Designing a minibinder against a Planctomycetota PsbP C-terminal domain-containing protein

Let us begin with the surface that the binder covered on our target, a PsbP C-terminal domain-containing protein from Planctomycetota. It consisted of a few strands and a helix, which together presented several basic side chains, and surrounding loops that offered hydrophobic groups and exposed backbone. Every structure and binding effect here came from computation, not measurement.

The target sequence, possibly one domain of the protein, was: MIARLLLVVALGAVTSSTRADEAATRAIEVAEGALVFDAPADWESVTPANRIIEHEIAVPAPSGSDAGPARLTVMAAGGSVDANLARWVGQFQGTEGGADRQSAKVEKQQSGGMEITLIDVAGTYLESLRGPFGPKTPRPDYRLVGAIVETKGEGNYFFKLIGPAATVEPAVERFQAMVPTLRKSGE

The starting binder, 66 residues long, was: MKERFSAEEREEAEKYLDELVEALREGDDAAFNFIMDIFDSSFVDEEFIELLANRGVLEIVRKLMK

Predicted starting complex, target first:
Amino acid sequence: MIARLLLVVALGAVTSSTRADEAATRAIEVAEGALVFDAPADWESVTPANRIIEHEIAVPAPSGSDAGPARLTVMAAGGSVDANLARWVGQFQGTEGGADRQSAKVEKQQSGGMEITLIDVAGTYLESLRGPFGPKTPRPDYRLVGAIVETKGEGNYFFKLIGPAATVEPAVERFQAMVPTLRKSGE
Amino acid sequence: MKERFSAEEREEAEKYLDELVEALREGDDAAFNFIMDIFDSSFVDEEFIELLANRGVLEIVRKLMK
Repeated sequence: MIARLLLVVALGAVTSSTRADEAATRAIEVAEGALVFDAPADWESVTPANRIIEHEIAVPAPSGSDAGPARLTVMAAGGSVDANLARWVGQFQGTEGGADRQSAKVEKQQSGGMEITLIDVAGTYLESLRGPFGPKTPRPDYRLVGAIVETKGEGNYFFKLIGPAATVEPAVERFQAMVPTLRKSGE
Repeated sequence: MKERFSAEEREEAEKYLDELVEALREGDDAAFNFIMDIFDSSFVDEEFIELLANRGVLEIVRKLMK
């Protein structure tokens, strides 16, 4: 099964092309200021759950939604791209013993000489609320949209957006626009 | 929501800490997944994270390259 990652922006309706000033962004530094990316301004920084996470960002649900916010985390880590994709897929129920490749949509792209691997998985997420030895809490109707950026000199950077599918779905285009803005500071 | 170990959960976690770190050094996939799930979760027990850091876990995880 091959996922289509086409962003269909227009439906043939006549619209003004003045969207740039509606999509306000803010710069966020990572790697002790060596890298920066532009996140949507209305995605609010919160205190990260632990010091390994460089940034944790609350992504609001759409107006009128009963769903909770989604959680965006940004951090550096090692491990191969494939191993980390398998790990993220394995956080969903029914993927024990390996990734279900037909339920995950994976795409590669490049920006600024850095390879970006994108993944999109939906289902029942098994959340570890009480730490590594506690039970996992099943979260139905969740979606993970993730990106792994192979940077030049700062290691691999992981962008993980996880939350209710109703919250993640309308955020996907902004997430996908955000990740390729990762760049060396001062550029 | 922040999540913390109870005193009992922390004591149990510490019993396995040296074995976990050794498995991670040997490239055990289950140990790697376990550690990475801690790092990108809502788990917030700073004292346990410090014990991992003091054993060089952050460096080990970041040095695992493709």

The binder's second helix lay against target R87, W88 and K160, while its other helices reached the target loops around R51, G78 and F133. Each variant was made from the best design so far, which we will call the template.

1. The first variant combined I49->V and E50->F in the binder's third helix, where I49 rested against target R51 and E50 formed a salt bridge with it. Predicted affinity decreased, and the template was kept. The variant could not be placed reliably on the target. Losing a charge pair while shortening its hydrophobic neighbour was a plausible cause, although the two effects could not be separated.

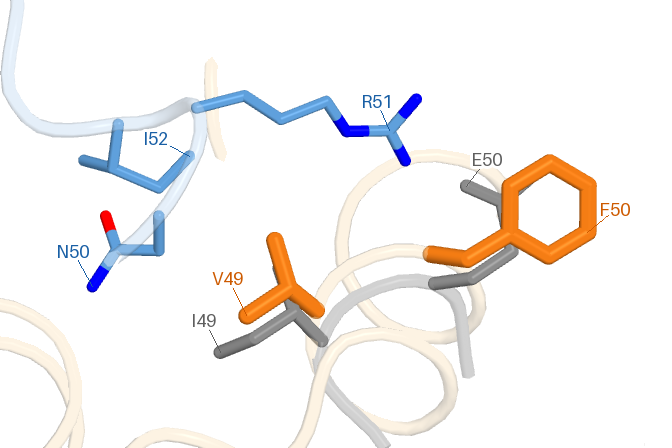
Binder mutations I49->V and E50->F beside target N50, R51 and I52, with old side chains in gray, new ones in orange and target residues in blue. In every panel, a dashed line is a polar contact in that particular model; some don't hold up in repeat predictions, and the text doesn't count them.

2. Next came E9->Y in the first helix and A53->E in the third. E9 had formed a salt bridge with target R130, and A53 had only grazed target R51. Predicted affinity stayed about the same, so neither mutation was retained. Y9 lay against target P132 and F133, E53 paired with target R51, and binder E12 also reached F133. The new contacts may simply have balanced the lost bridge.

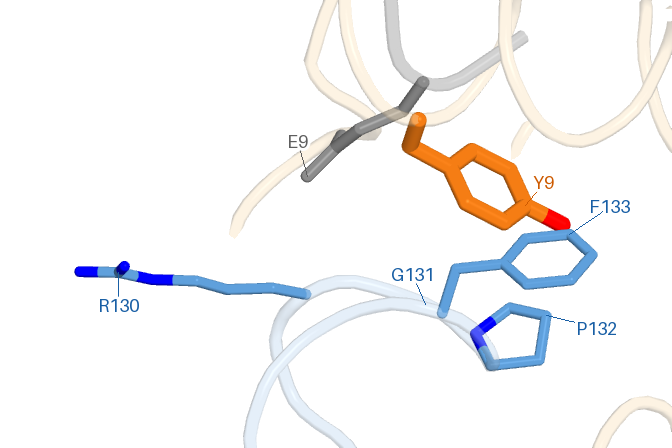
E9->Y beside the target loop from R130 to F133.

3. D40->E lengthened an acidic side chain in the second helix. The aspartate had formed salt bridges with target R87 and K160, a hydrogen bond to W88 and a backbone hydrogen bond to R71. Predicted affinity increased, and this variant became the template. Glutamate kept all those interactions and added contact with target M75. Its extra methylene probably let the carboxylate reach its partners more comfortably.

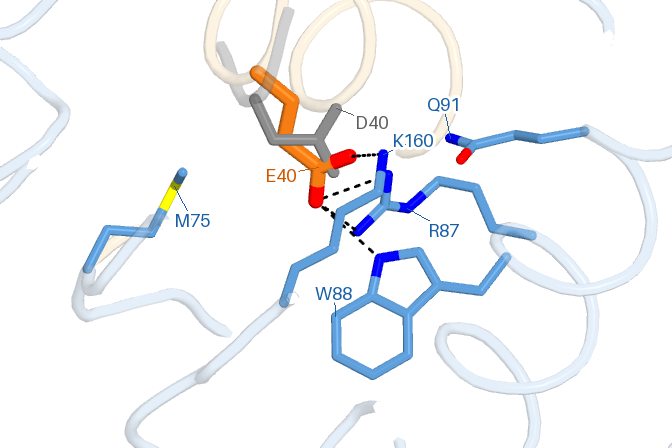
D40->E among target M75, R87, W88, Q91 and K160.

4. F43->Y was paired with V61->W. F43, in the loop after the second helix, touched target L129 and R130 and shared a backbone hydrogen bond with L129; V61, in the fourth helix, brushed target A77 and G78. There was little change in predicted affinity, and the template stood. Y43 contacted target L129 through G131 without the backbone bond, and W61 met target A77. Binder F5 and E9 lost their contacts, perhaps offsetting any gain.

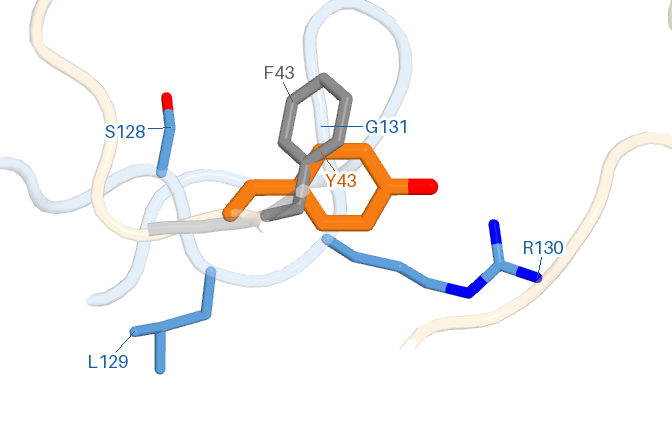
F43->Y with target S128, L129, R130 and G131.

5. F39->N and E40->V changed neighbours in the second helix. F39 had lain against target I52 with a backbone hydrogen bond to N50, while E40 had engaged target R71, M75, R87, W88 and K160. Predicted affinity decreased sharply, and the variant was dropped. No dependable bound arrangement emerged. Removing the carboxylate from between two basic residues seemed the likeliest cause, but the loss of the aromatic ring could have contributed.

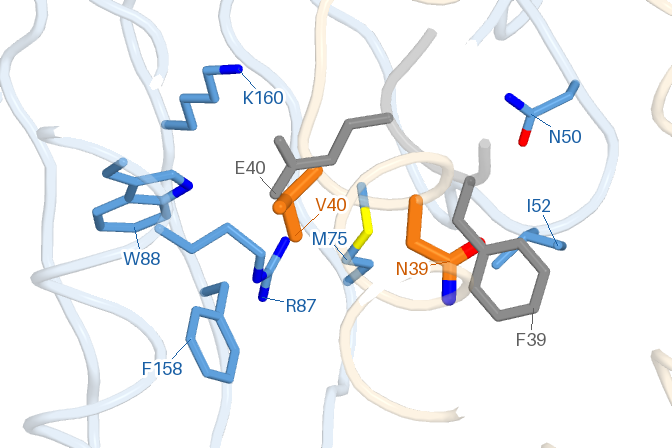
F39->N and E40->V near target N50, I52, R87, W88 and K160.

6. V61->W was then made alone, replacing the valine that lightly touched target A77 and G78. Predicted affinity was essentially unchanged, and valine stayed. The tryptophan spread over target I52, A76 and A77, and binder M65 reached A76. However, binder F5, F32 and F43 each gave up an interaction, suggesting that on this template the large ring was accommodated at a cost.

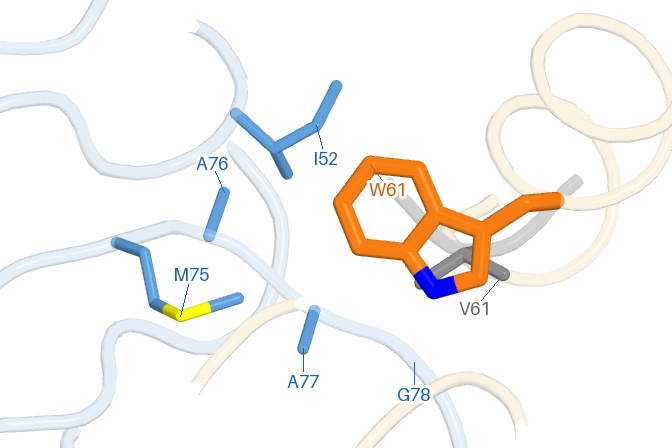
V61->W beside target I52 and the stretch from M75 to G78.

7. F39->V reduced the residue that contacted target I52 and made a backbone hydrogen bond to N50. This left predicted affinity about level, and the template remained. Valine preserved both interactions, although binder E3, F5 and F43 lost contacts and D37 gained one with target R87. A smaller hydrophobic group apparently sufficed in this setting.

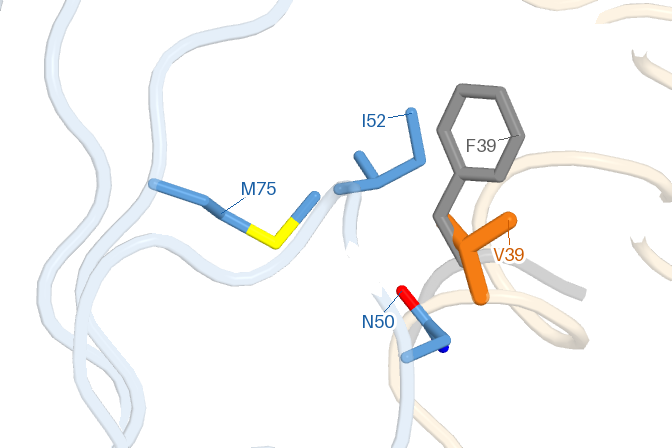
F39->V with target N50, I52 and M75.

8. R62->A trimmed a fourth-helix arginine that had only glancing contact with target A76 and G78. Predicted affinity hardly moved, and the mutation was set aside. Alanine made no consistent contact with the target, so the arginine had probably contributed little to this template.

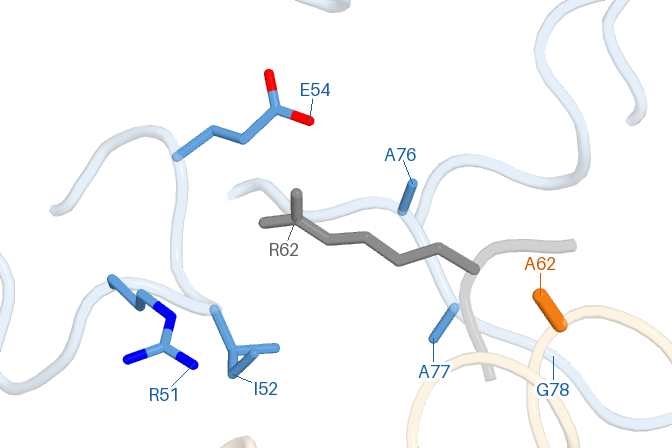
R62->A near target R51, I52, E54, A76 and G78.

9. E40->F put an aromatic ring in place of the glutamate that bridged target R87 and K160 and hydrogen-bonded to W88. The result was a large decrease in predicted affinity, so glutamate stayed. The modelled complex was too uncertain to interpret. Phenylalanine offered neither a charge nor a comparable hydrogen-bond acceptor, and hydrophobic bulk apparently could not replace them.

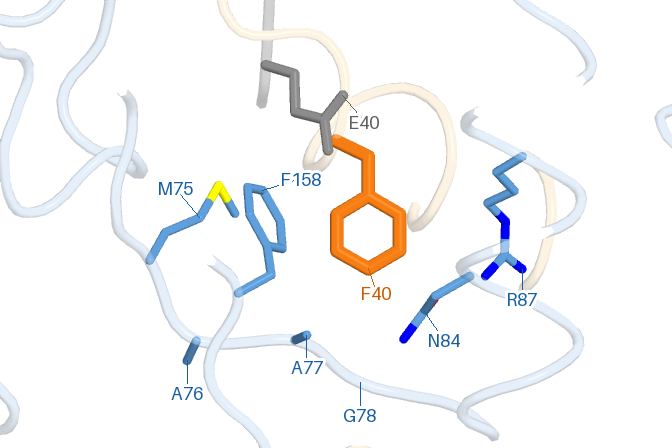
E40->F near target M75, A77, N84, R87 and F158.

10. A13->G and F32->S made two side chains smaller. A13, in the first helix, had touched target F133, and F32, in the second, had covered target G78, G79 and N84. Predicted affinity increased, and both mutations joined E40 in the template. G13 had no lasting contact, whereas S32 hydrogen-bonded to the backbone of target G79. Binder M36 and S42 gained packing against target F158 and L129, respectively, while binder E3, F5 and E9 lost contacts. A small polar group may have suited the exposed glycine backbone, but neither mutation was tested alone.

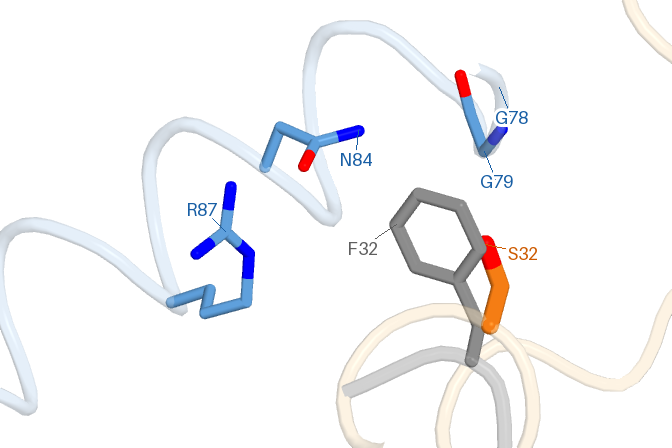
F32->S beside target G78, G79, N84 and R87.

11. F43->Y added a hydroxyl to the loop residue that lay against target L129 and bonded to its backbone. No appreciable change in predicted affinity followed, and the template was kept. Tyrosine made the same interactions, while binder M65 lost contact with target G78. The hydroxyl seemed to find no useful partner.

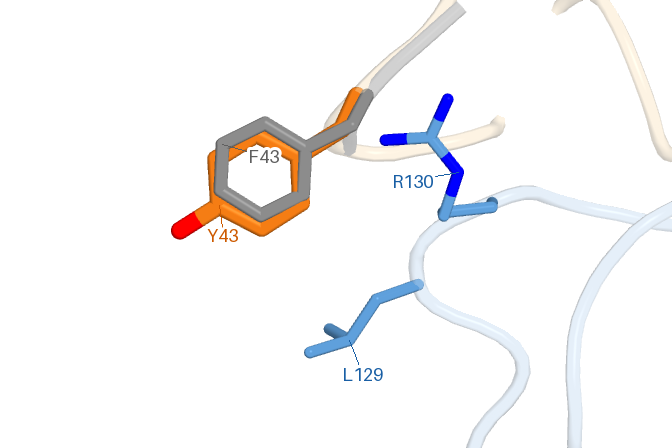
F43->Y next to target L129 and R130.

12. S41->N altered the same binder loop. The serine had touched target R130 and formed hydrogen bonds involving backbone atoms with target R71 and G131. Predicted affinity decreased, and serine was retained. Asparagine bonded to target K160 instead. Although binder E40 and S42 found new hydrogen bonds, S42 and F43 lost packing against target L129, and S42 lost its backbone bond there. Loosening this loop pairing probably outweighed the gains.

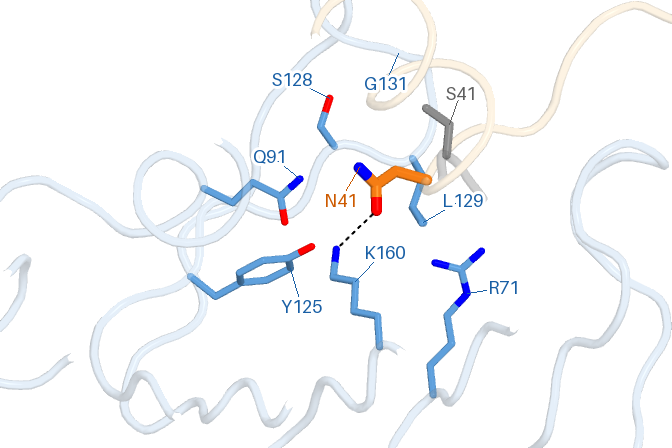
S41->N among target R71, Q91, L129, G131 and K160.

13. N33->Q extended a second-helix amide that rested on target R87. A decrease in predicted affinity followed, leaving the template as it was. Yet glutamine touched target A83, N84 and R87 and hydrogen-bonded to R87, and binder D29 bonded to target S80. The only contact lost was between binder V61 and target G78, so the contacts did not readily explain the result.

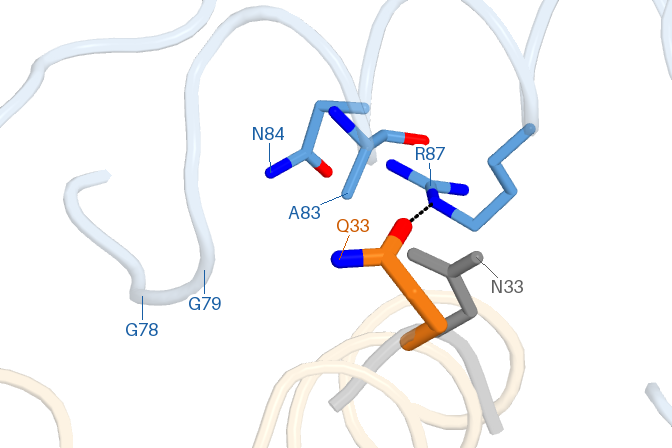
N33->Q with target G78, G79, A83, N84 and R87.

14. E40->Q exchanged the carboxylate held by target R87, K160 and W88 for an amide of nearly the same size. Predicted affinity decreased steeply, and the variant was discarded. It had no well-defined position on the target. Because glutamine preserved the length and could still form hydrogen bonds, this comparison pointed to the negative charge as the important feature.

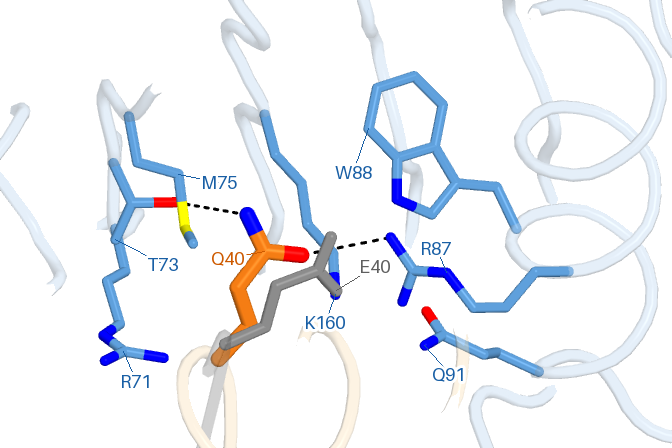
E40->Q among target R71, M75, R87, W88 and K160.

15. F39->V was combined with F48->Y. F39 had contacted target N50 and I52, and F48, in the third helix, had leaned on target F133. Together they decreased predicted affinity, and neither was kept. V39 retained its contacts and added target M75, but Y48 scarcely reached target F133, and several other contacts shifted. The earlier tolerance of V39 cast suspicion on Y48, though the template had changed in between.

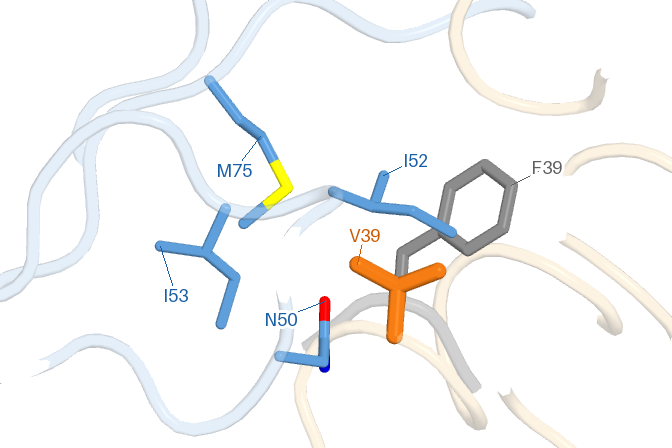
F39->V beside target N50, I52, I53 and M75.

16. E40->Y placed a phenol where glutamate had paired with target R87 and K160 and bonded to W88. Predicted affinity decreased greatly, and the template stood. No trustworthy binding geometry was obtained. A neutral hydroxyl on a bulky ring was presumably no substitute for the acid, consistent with every other uncharged replacement here.

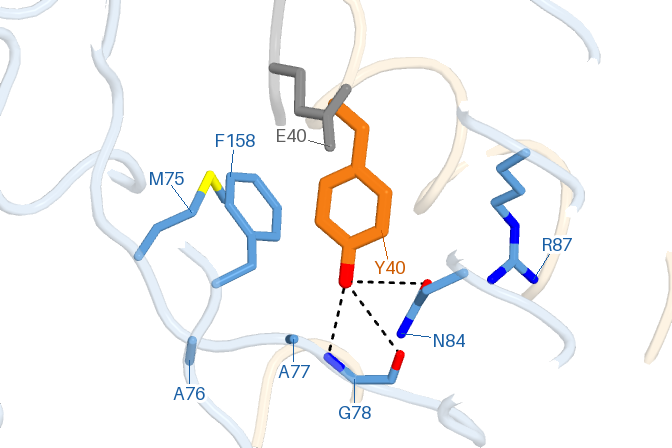
E40->Y near target M75, A77, N84, R87 and F158.

17. V61->W was made on the template carrying G13 and S32, where the valine sat against target A77 and G78. Predicted affinity increased substantially, and this variant became the template. Tryptophan covered the same two residues. Binder V44, I49 and E50 gained packing against target R130, N50 and R51, respectively, while binder S41, S42 and V44 each lost an interaction. Why had this mutation made no difference before? Binder F32 had also occupied target G78, so its removal may have let the broad ring settle on that loop, although a role for G13 was not excluded.

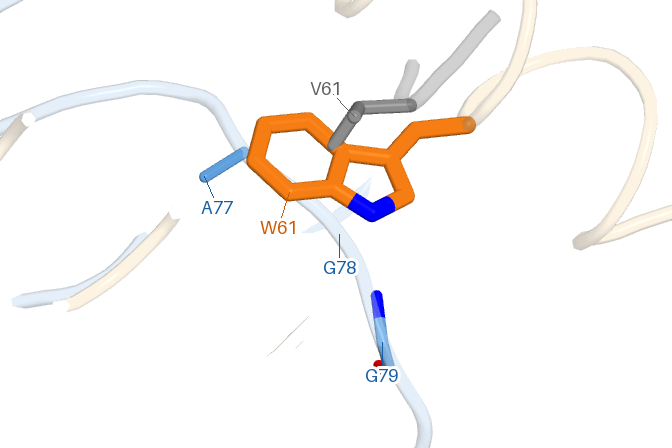
V61->W with target A77, G78 and G79.

18. F43->Y was made on this template, where phenylalanine still lay against target L129 and shared a backbone hydrogen bond with it. Predicted affinity remained much the same, and the mutation was not adopted. Tyrosine kept the bond but lost the packing. Binder S41 regained its bond to target R71, while binder R62 lost a salt bridge with target E154, and these shifts may have cancelled out.

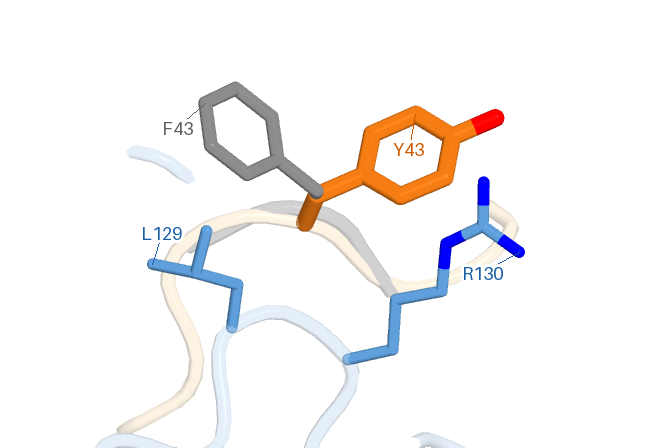
F43->Y alongside target L129 and R130.

The best design was therefore variant 17, carrying A13->G, F32->S, D40->E and V61->W. Its predicted affinity was far higher than that of the starting binder, and its interface was modelled with confidence.

Its sequence was: MKERFSAEEREEGEKYLDELVEALREGDDAASNFIMDIFESSFVDEEFIELLANRGVLEIWRKLMK

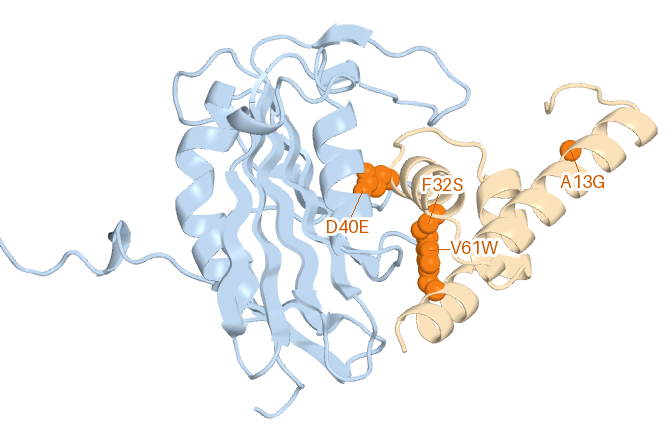
The whole final complex, with the target in pale blue, the binder in pale orange and side chains that differ from the start as orange spheres.

So what did this target want from a binder? Above all, the predictions favored an acid at binder position 40, with glutamate preferred to aspartate, to meet target R87, K160 and W88. Around it, binder D37 also paired with R87, M36 lay against target A77 and F158, and F34 and I38 covered target P132 and F133, although none of these was varied. Binder position 39 offered a hydrophobic group to target I52, with valine tolerated as a single change.

At the target's A77 to G79 loop, the predictions favored tryptophan at binder position 61, but only once serine at 32 and glycine at 13 were present. A neutral mutation was thus worth revisiting after its surroundings had changed. They also favored keeping the small S41 in the binder loop that paired with target L129, where position 43 accepted either phenylalanine or tyrosine.

The clearest thing to avoid was an uncharged residue at binder position 40. The predictions also went against glutamine at 33, asparagine at 41, the V39 and Y48 combination, and the joint replacement of I49 and E50 by valine and phenylalanine beside target R51. Overall, they favored matched charges and side chains that fitted together, and added contacts alone did not ensure an increase in predicted affinity.